# Mutations in a minibinder against a Coemansia SGNH esterase domain

The target was the SGNH hydrolase-type esterase domain-containing protein from Coemansia sp. RSA 638.

Target sequence: MLFICLGANDARLPSKSDSATLEQYKSNMRAIISLLRDPASEYYSPKTRILVITPPPVGELLVQSYIPSSVDNPIVFNNRTRLFAEMAKQVAREAGVPSIDLYSEIENRVREEQTTGKWSSTYDGYDNYLVDGVHLNNGGNMLLYKLILTKFKAVWPEMLPKSLP

Starting binder sequence: SMIEIIEKMLEELEEQEPDNGKRLYGIEVSLDGFPVLIFVFFVLDDDVDPEEEFEEWKDQARKILEAILAVLKKRQ

Predicted starting complex, target first:
């Protein structure tokens, strides 16, 4: 049996400090993994495969185009989202579970496209992967699907179908 | 919220039915949000009664999702 867990992104909670929100995110991810992997847990499931997927980056210019800006509105920042992605990777590493760094995979592609001048300056190139600056579009979803298949091939090749129609 | 996503996954899980010749079953929710999507998958063996193994999978997936939901609700 296979279990896939994407990292939660609580960066939209401006009423809390960054460190308090990040610690809650870390604590929740640890609790979920321990629920399945701690032999003392009522829900102990050592055969369940766990995959951690980090949050994607935020396209801040895209976000601005979809919501009115305000100092009092919840705003998601790419540099803050990076901290959550790094925390998700750290939790996965400590728990000995594989992970996909979706944040870095998209961020590195956007940076390469910006460097080569083959990108839209209107949205800093995030419109290739994000629809509204926070949700994956078709290009972002296709990338994630390929990353998941690559991870399964490397870590759990027995889970790949051998005779699908 | 993650709680709402997991509640939706539990509803979609109960709607899953075995399909002749299908070996890969799971709940796939589009990545449309904050917070995180969680997928549960399994593969039926070719030599196993699909009705029996499918119900065992559903029971295990349900227990895992309900357990995660309970943990998150306590930490709200």
């Amino acid at each position: 049996m296979l279990f896939i867990c994407l990292g939660a992104n609580d960066a939209r909670l401006p009423s809390k400090s960054d460190s308090a929100t990040l610690e809650q995110y870390k604590s929740n991810m640890r609790a979920i993994i321990s629920l399945l992997r701690d032999p003392a847990s009522e829900y102990y499931s050592p055969k369940t495969r766990i995959l951690v997927i980090t949050p994607p980056p935020v396209g801040e210019l895209l976000v601005q185009s979809y919501i009115p800006s305000s100092v009092d509105n919840p705003i998601v920042f790419n540099n803050r989202t990076r901290l959550f992605a790094e925390m998700a990777k750290q939790v996965a590493r400590e728990a000995g579970v594989p992970s996909i760094d979706l944040y870095s995979e998209i961020e590195n592609r956007v940076r390469e496209e910006q460097t080569t001048g083959k990108w839209s300056s209107t949205y800093d190139g995030y419109d290739n992967y994000l629809v509204d600056g926070v949700h994956l579009n078709n290009g972002g979803n296709m990338l994630l699907y390929k990353l998941i298949l690559t991870k399964f091939k490397a870590v759990w090749p027995e889970m790949l179908p051998k005779s699908l129609p | 919220s993650m709680i709402e996503i997991i509640e939706k996954m539990l509803e979609e899980l109960e709607e899953q039915e075995p399909d002749n010749g299908k070996r890969l079953y799971g709940i796939e929710v589009s990545l449309d949000g904050f917070p995180v999507l969680i997928f549960v998958f399994f593969v039926l063996d070719d030599d196993v009664d699909p009705e029996e193994e499918f119900e065992e999978w559903k029971d295990q997936a349900r227990k895992i999702l309900e357990a995660i939901l309970a943990v998150l609700k306590k930490r709200q």

All structures and binding outcomes described here were computational predictions, and none was measured.

## The binder's second strand and second helix

Variant 1 combined G33→S, V36→L, I64→M and V71→R, and was predicted to destabilize the complex relative to the starting design, which remained the current lead. Binder V36 had rested against target G7 and A8, while loop residue G33 grazed target H135. On helix 2, I64 had covered target M1 and L36, and V71 had met target L35. The variant could not be placed reliably. Bringing a charged arginine up to a leucine may have been costly, but no mutation was tested alone.

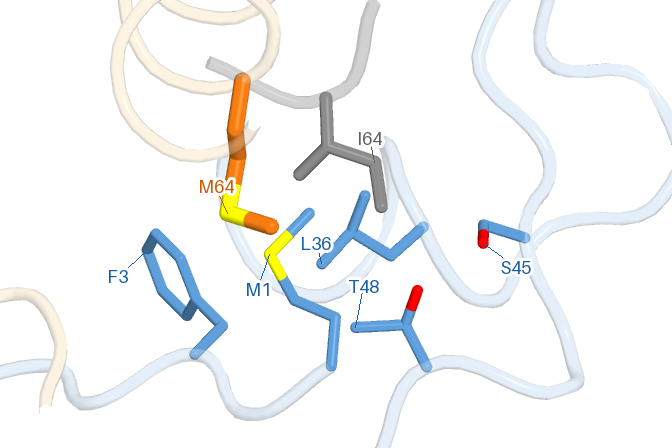
I64→M near target M1, F3, L36, S45 and T48, with the old side chain gray, the new one orange and target residues blue. Only one of the repeated predictions is pictured each time, with dashes for its possible hydrogen bonds; a bond that most other predictions lack is treated as absent in the text.

Variant 2 carried only V43→R, in the loop after strand 2, and was predicted to stabilize the complex. The valine had leaned on target M159, whereas the arginine merely brushed target P161. The binder repositioned, bringing its F42 against target L149 and F152 and its I64 against target I4, while its L72 drew back from target N28. The benefit probably came from this new nonpolar packing more than from the arginine's own contact. This variant became the current lead.

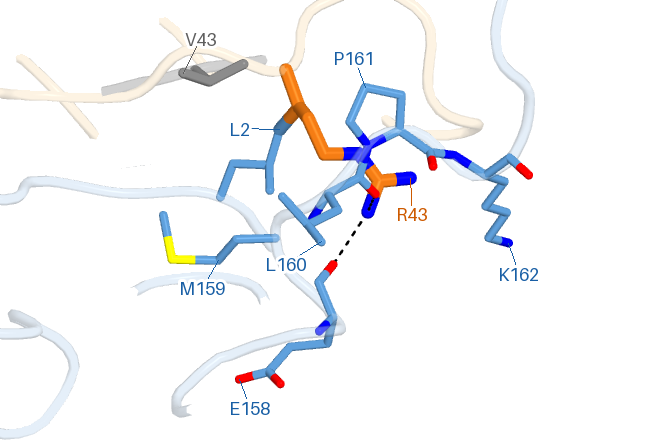
V43→R near target M159, L160 and P161, with the old binder laid onto the new pose.

The mutations L37→N, F39→L, F42→N and E66→D in variant 3 were predicted to destabilize the complex. Binder N37 gained a backbone hydrogen bond with target C5, L39 touched the target's first strand only lightly, and D66 kept the contact with target Y43. However, binder F42 had nestled among target L149, F152, L160 and P161, and asparagine held none of them. Losing that aromatic packing plausibly outweighed the new bond.

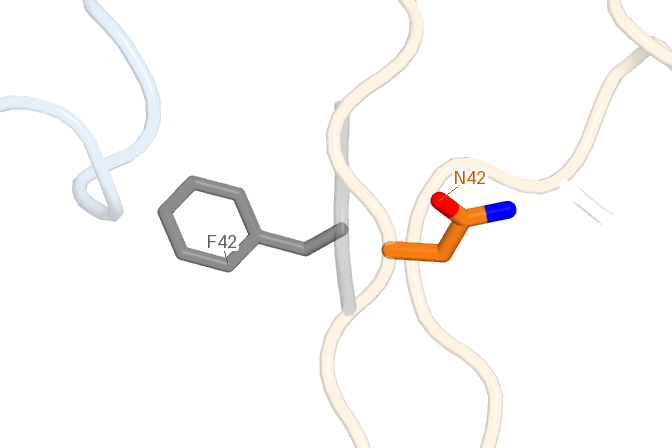
F42→N, with the old binder laid onto the new pose and no target residue close enough to be drawn.

For variant 4, with V40→K, I64→L and L72→H, the prediction was strong destabilization, and no dependable binding mode emerged. Binder I64 had sat against target I4, L36 and T48, while V40 and L72 had skimmed target F3 and N28, respectively. A lysine beside a phenylalanine, or altered branching at position 64, could have disturbed this largely nonpolar region.

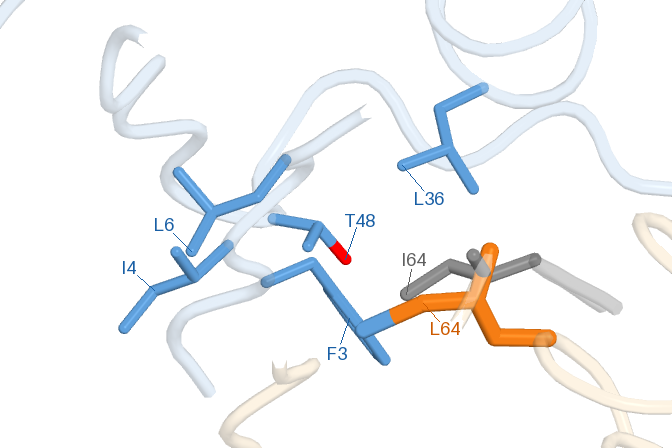
I64→L near target F3, I4, L6, L36 and T48.

Variant 5 introduced D32→I, F39→P, A67→G and L72→M, and was predicted to destabilize the complex. Binder A67 had fitted against target L35, L36 and Y43, but glycine kept only faint contact with L35 and Y43. Binder P39 lost a light touch on target I4. In the altered pose, M72 reached target N28 and I32 grazed target R12, while F42 left target L149 and F152. Proline in a strand and glycine in a helix both tend to weaken those structures, which may have contributed.

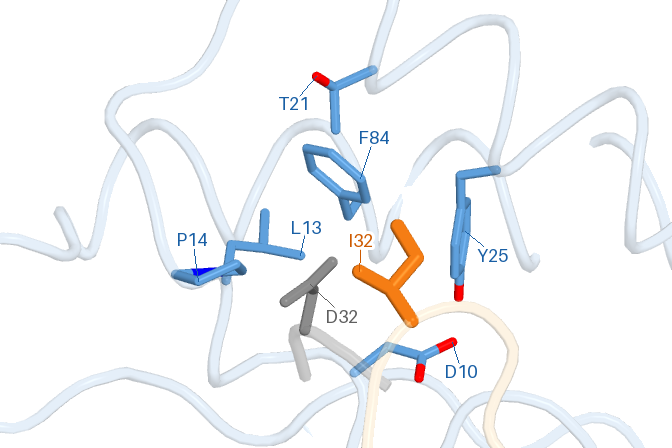
D32→I near target D10, L13, P14 and Y25, with the old binder laid onto the new pose.

## The binder's loops and the face toward target Y43

The single loop mutation L31→E in variant 6 was predicted to destabilize the complex greatly. The leucine had only brushed target R12. Although glutamate might have paired with that arginine, the variant had no credible docked position. So slight an original contact did not explain the size of the loss.

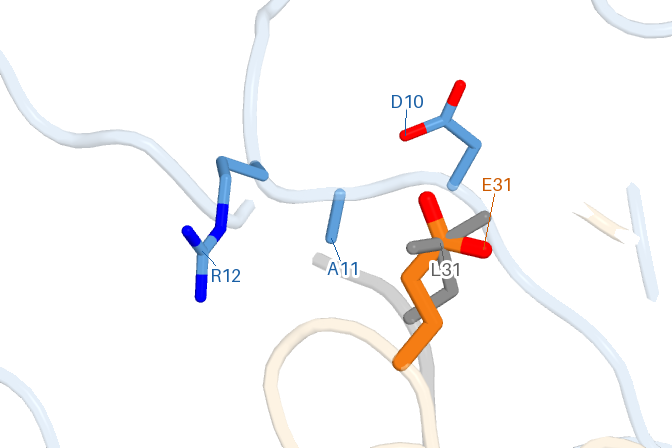
L31→E near target D10, A11 and R12.

Variant 7, comprising V40→F, F42→V, R43→M and K63→F, was also predicted to be strongly destabilizing, and its placement was uncertain. Binder V40 and R43 had made marginal contacts with target F3 and P161, and K63 had lain against target S45. Valine at position 42 was probably too short to replace the ring among target L149, F152, L160 and P161, although the other mutations could also have mattered.

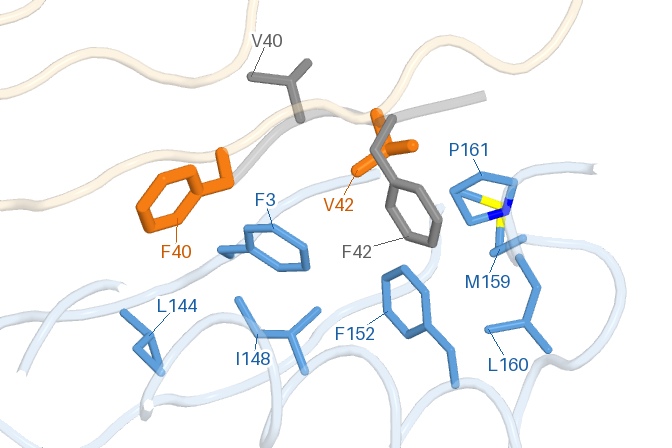
F42→V and V40→F near target F3, I148, F152, M159, L160 and P161.

Combining R23→G, E28→M, E66→D and A67→K in variant 8 gave a large predicted destabilization, with no trustworthy model of the complex. Binder R23 had grazed target P161, E28 had no lasting contact, and E66 had adjoined target Y43. Binder A67 had occupied a snug site against target L35, L36 and Y43, where a long, charged lysine seemed a poor fit.

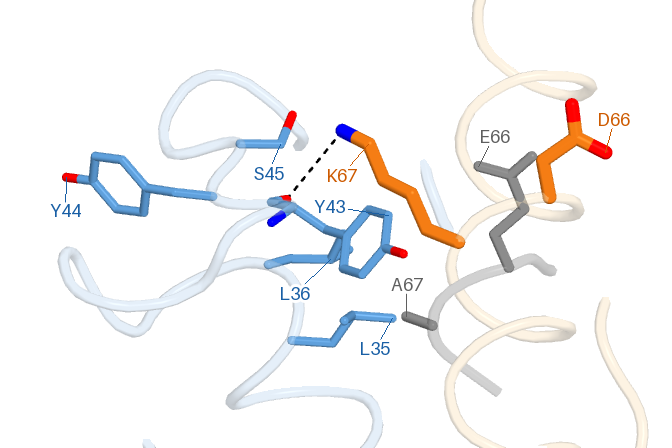
A67→K and E66→D near target L35, L36, Y43, Y44 and S45.

Variant 9 carried F34→I, L37→E and A67→L, and was predicted to destabilize the complex severely. It too failed to settle convincingly on the target. In the current lead, binder F34 had no consistent contact and L37 lightly touched target L6. Leucine may have crowded the site of binder A67, or glutamate may have been unwelcome beside target L6, but these effects could not be separated.

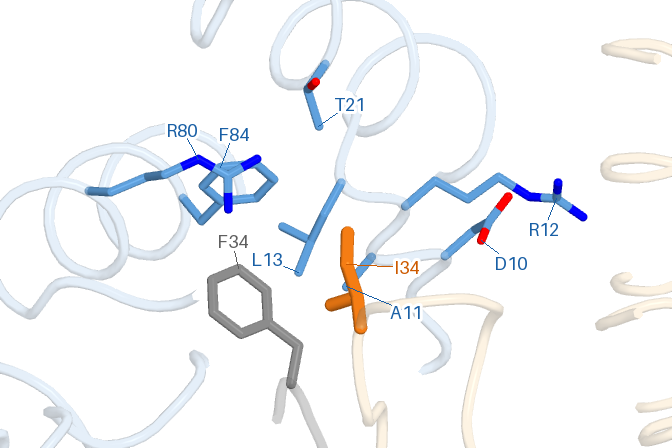
F34→I near target D10, A11, R12 and L13, with the variant laid onto the earlier design's pose.

On its own, K63→V in variant 10 was predicted to cause a large destabilization. The lysine had rested against target S45, and with valine no reliable binding mode was found. Valine is short, cannot donate a side-chain hydrogen bond and is less suited to a helix, so this position may have needed lysine's reach and polar tip.

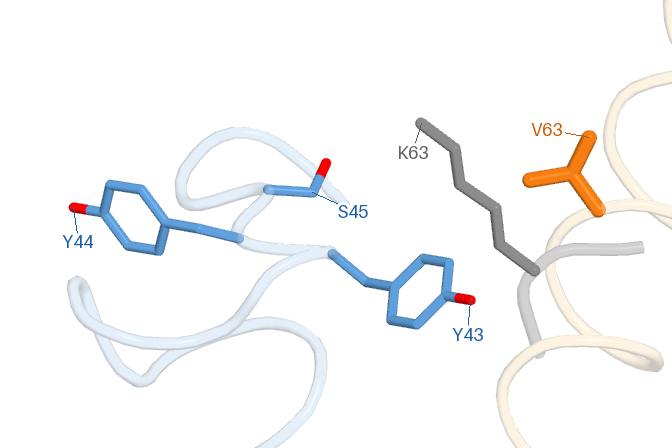
K63→V near target Y43, Y44 and S45.

## The target's first strand and the helix bearing N28

Variant 11 brought together M2→D, F39→H, F41→P and R75→N, and was predicted to stabilize the complex. Binder positions 2 and 41 lacked persistent contacts before and after, and position 39 traded a light touch on target I4 for one on F3. Binder R75 had simply lain against target Q24, whereas N75 hydrogen-bonded to target Q24 and N28. This pairing of amides may have helped offset the departure of binder F42 from target L149 and F152 as the binder moved. All four mutations passed into the current lead.

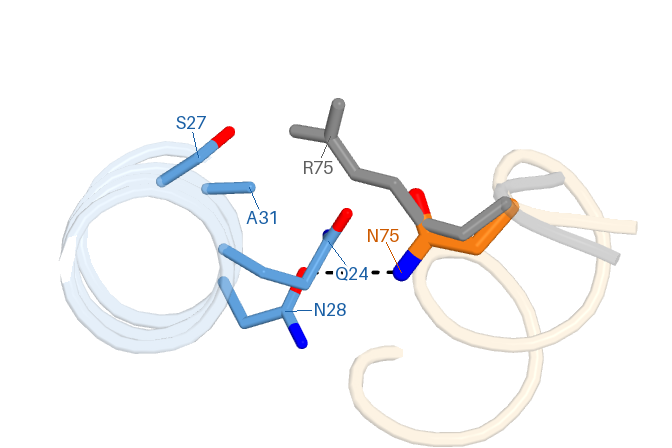
R75→N near target Q24, S27, N28 and A31.

With V36→M, I38→A and E66→K, variant 12 was predicted to stabilize the complex greatly. Binder V36 and I38 had not engaged the target consistently. Now M36 lay against target C5 and formed a backbone hydrogen bond with it, while A38 bonded to the backbone of target F3, pairing strand 2 with the target's first strand. Binder K66 kept the contact with target Y43.

The binder also reseated itself. Its G33 backbone bonded to target N28 and its P35 settled against target I4 and M29, while contacts from binder A67 to target L36, V71 to target N28 and N75 to target Q24 were lost. The smaller alanine may have let the strands approach, though no mutation could be credited individually. This variant became the current lead.

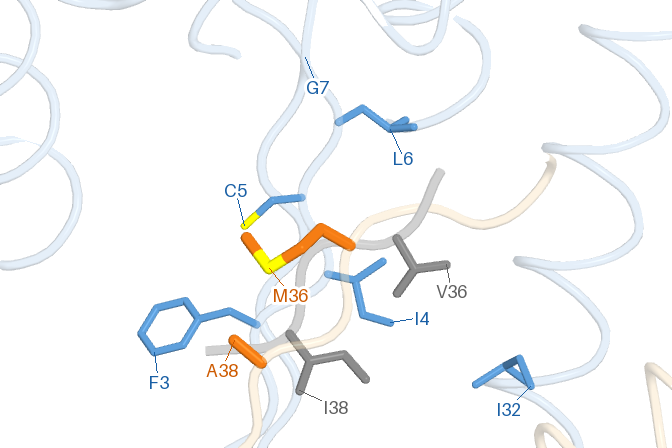
V36→M and I38→A near target F3, I4, C5, L6 and G7.

Variant 13 combined D32→E, P35→G, L37→D and R43→I, and was predicted to destabilize the complex. Binder D32 had formed a salt bridge with target R12, which the longer glutamate only grazed. Glycine gave up the firm fit of binder P35 against target I4, L6 and M29, and I43 remained marginal near target P161. Binder D37 lost leucine's contacts with target L2 and I4 and took over the backbone bond to target C5 from M36, suggesting that the strand had slipped.

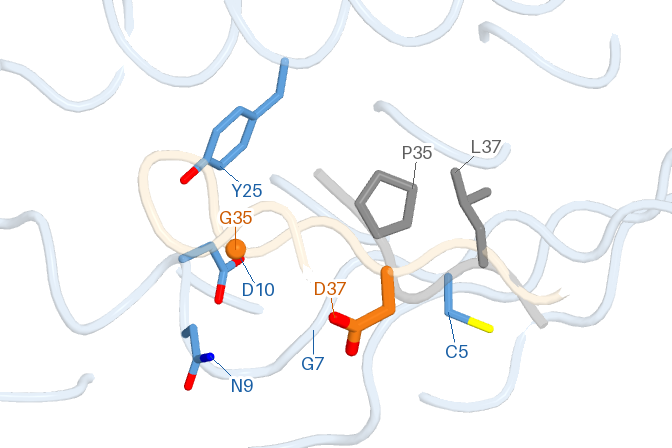
P35→G and L37→D near target C5, G7, N9, D10 and Y25, with the old binder laid onto the new pose.

A large destabilization was predicted for variant 14, which carried D32→K, G33→L, L37→Y and I64→V. Binder K32 lost the salt bridge to target R12, as expected for like charges, and L33 lost glycine's backbone bonds to target Y25 and N28. Binder Y37 moved from target L2 and I4 to N9 and the backbone of G7, while V64 kept target L36 but exchanged target L2 for I4. Binder P35 also left its site, so both loop and strand appeared displaced.

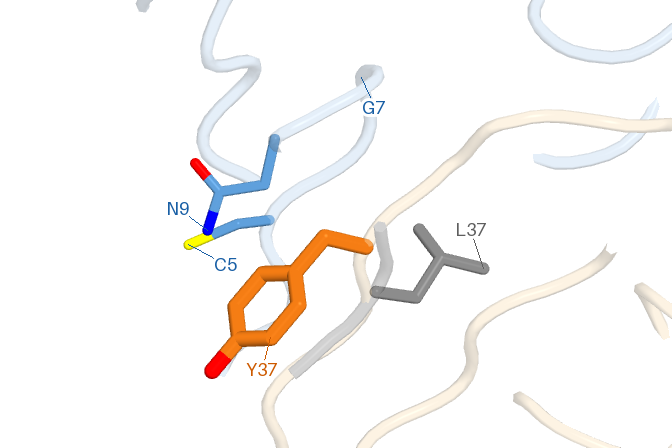
L37→Y near target C5, G7 and N9, with the old binder laid onto the new pose.

Variant 15 tested L37→F alone and was predicted to destabilize the complex. Leucine had fitted against target L2 and I4, but phenylalanine only skimmed target I4, C5, L6 and A8. Binder G33 lost its bond to target N28 and P35 left target I4 and L6, despite gains elsewhere such as binder M36 meeting target I32. Nonpolar character was apparently insufficient at position 37, and leucine's shape seemed to matter too.

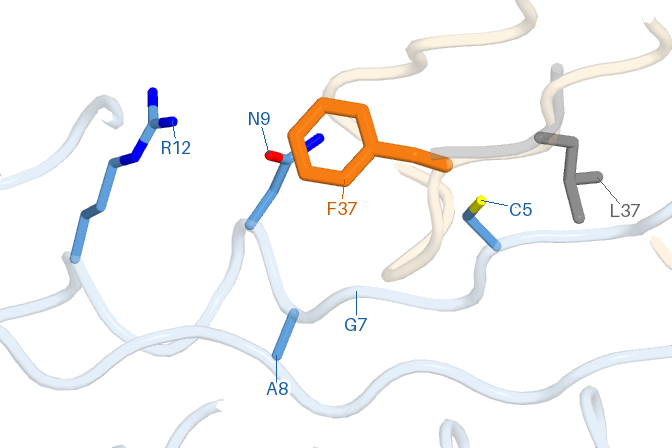
L37→F near target C5, G7, A8, N9 and R12, with the old binder laid onto the new pose.

## Helix 2 and the far end of strand 2

In variant 16, F42→P, K63→L, A70→F and V71→T were predicted to destabilize the complex strongly. Proline lost the contacts of binder F42 with target M1 and M159. Binder K63 had lain along target Y44 and S45 and hydrogen-bonded to the Y44 backbone, which leucine's side chain could not do; it met target Y43 instead. Binder F70 added target L35 to its Y43 contact, and T71 moved from target A31 to N28 and I32. These gains seemingly failed to compensate, and binder G33 and F34 also lost hold of target N28.

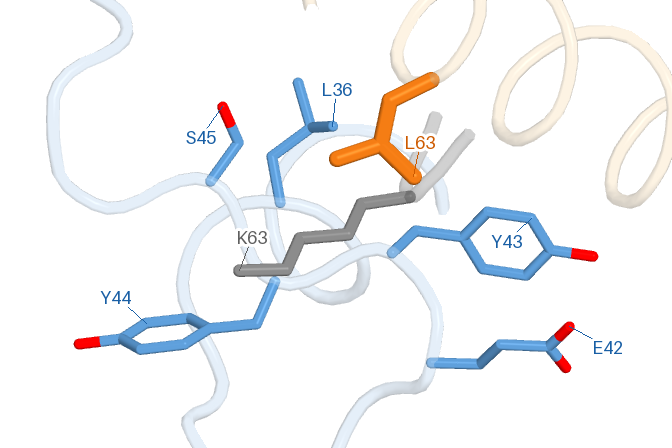
K63→L near target L36, Y43, Y44 and S45.

The mutations H39→F, K66→I and V71→Y in variant 17 likewise produced a large predicted destabilization. Binder F39 touched target M1 and F3 but lacked histidine's hydrogen bond to the M1 backbone, and I66 scarcely reached target Y43, where lysine had lain. Binder Y71 kept target A31, added L35 and hydrogen-bonded to N28. Meanwhile binder L37, Q60 and K63 lost target L2, T48 and S45, respectively, possibly because the bulky tyrosine nudged the helix.

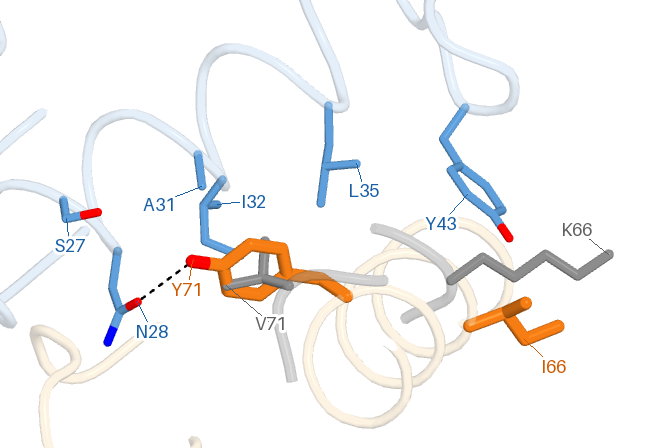
V71→Y and K66→I near target N28, A31, I32, L35 and Y43.

Variant 18 changed only F42→M and was predicted to destabilize the complex greatly. Phenylalanine had contacted target M1 and M159, whereas methionine found no lasting partner. Although binder A67 and V71 regained target L36 and N28, the distant loop loosened, with G33 losing target N28 and P35 losing target L6 and M29. The rigid ring may therefore have anchored the whole strand, consistent with the losses in variants carrying asparagine, valine or proline here.

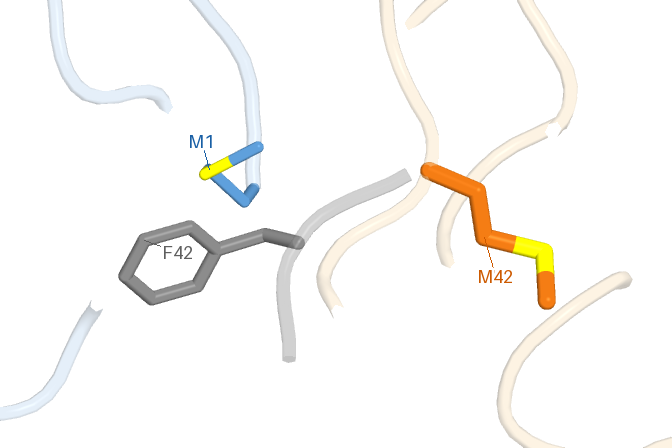
F42→M near target M1, with the old binder laid onto the new pose.

## The interface as a whole

Variant 12 was the best design overall. It carried M2→D, V36→M, I38→A, F39→H, F41→P, V43→R, E66→K and R75→N, had a confidently modelled interface, and was predicted to form a far more stable complex than the starting design.

Final binder sequence: SDIEIIEKMLEELEEQEPDNGKRLYGIEVSLDGFPMLAHVPFRLDDDVDPEEEFEEWKDQARKILKAILAVLKKNQ

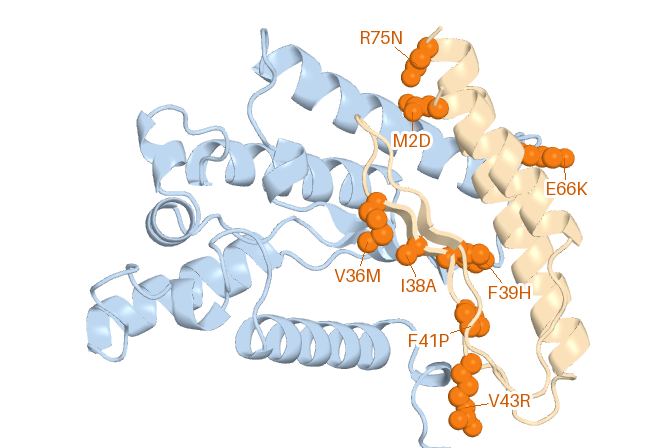
The whole final complex, with the target pale blue, the binder pale orange and side chains that differ from the start as orange spheres.

The predictions favored a binder strand whose M36, A38 and V40 backbones paired with target C5, F3 and M1, with leucine at 37 against target L2 and I4, histidine at 39 bonding to target M1, and phenylalanine at 42 against target M1 and M159. In the preceding loop, they favored aspartate at 32 opposite target R12, glycine at 33 beside target Y25 and N28, and proline at 35 against target I4, L6 and M29.

On helix 2, the favored arrangement placed nonpolar I64, A67, I68 and V71 over target L2, A31, I32, L35 and L36. Lysines at 63 and 66 reached the target's Y43–S45 loop, and asparagine at 75 bonded to target N28.

The clearest changes to avoid, each predicted to be destabilizing alone, were L31→E, L37→F, F42→M and K63→V. Replacing A67, altering the 32–35 loop and putting bulky residues at 71 were also disfavored, though only in combination with other mutations.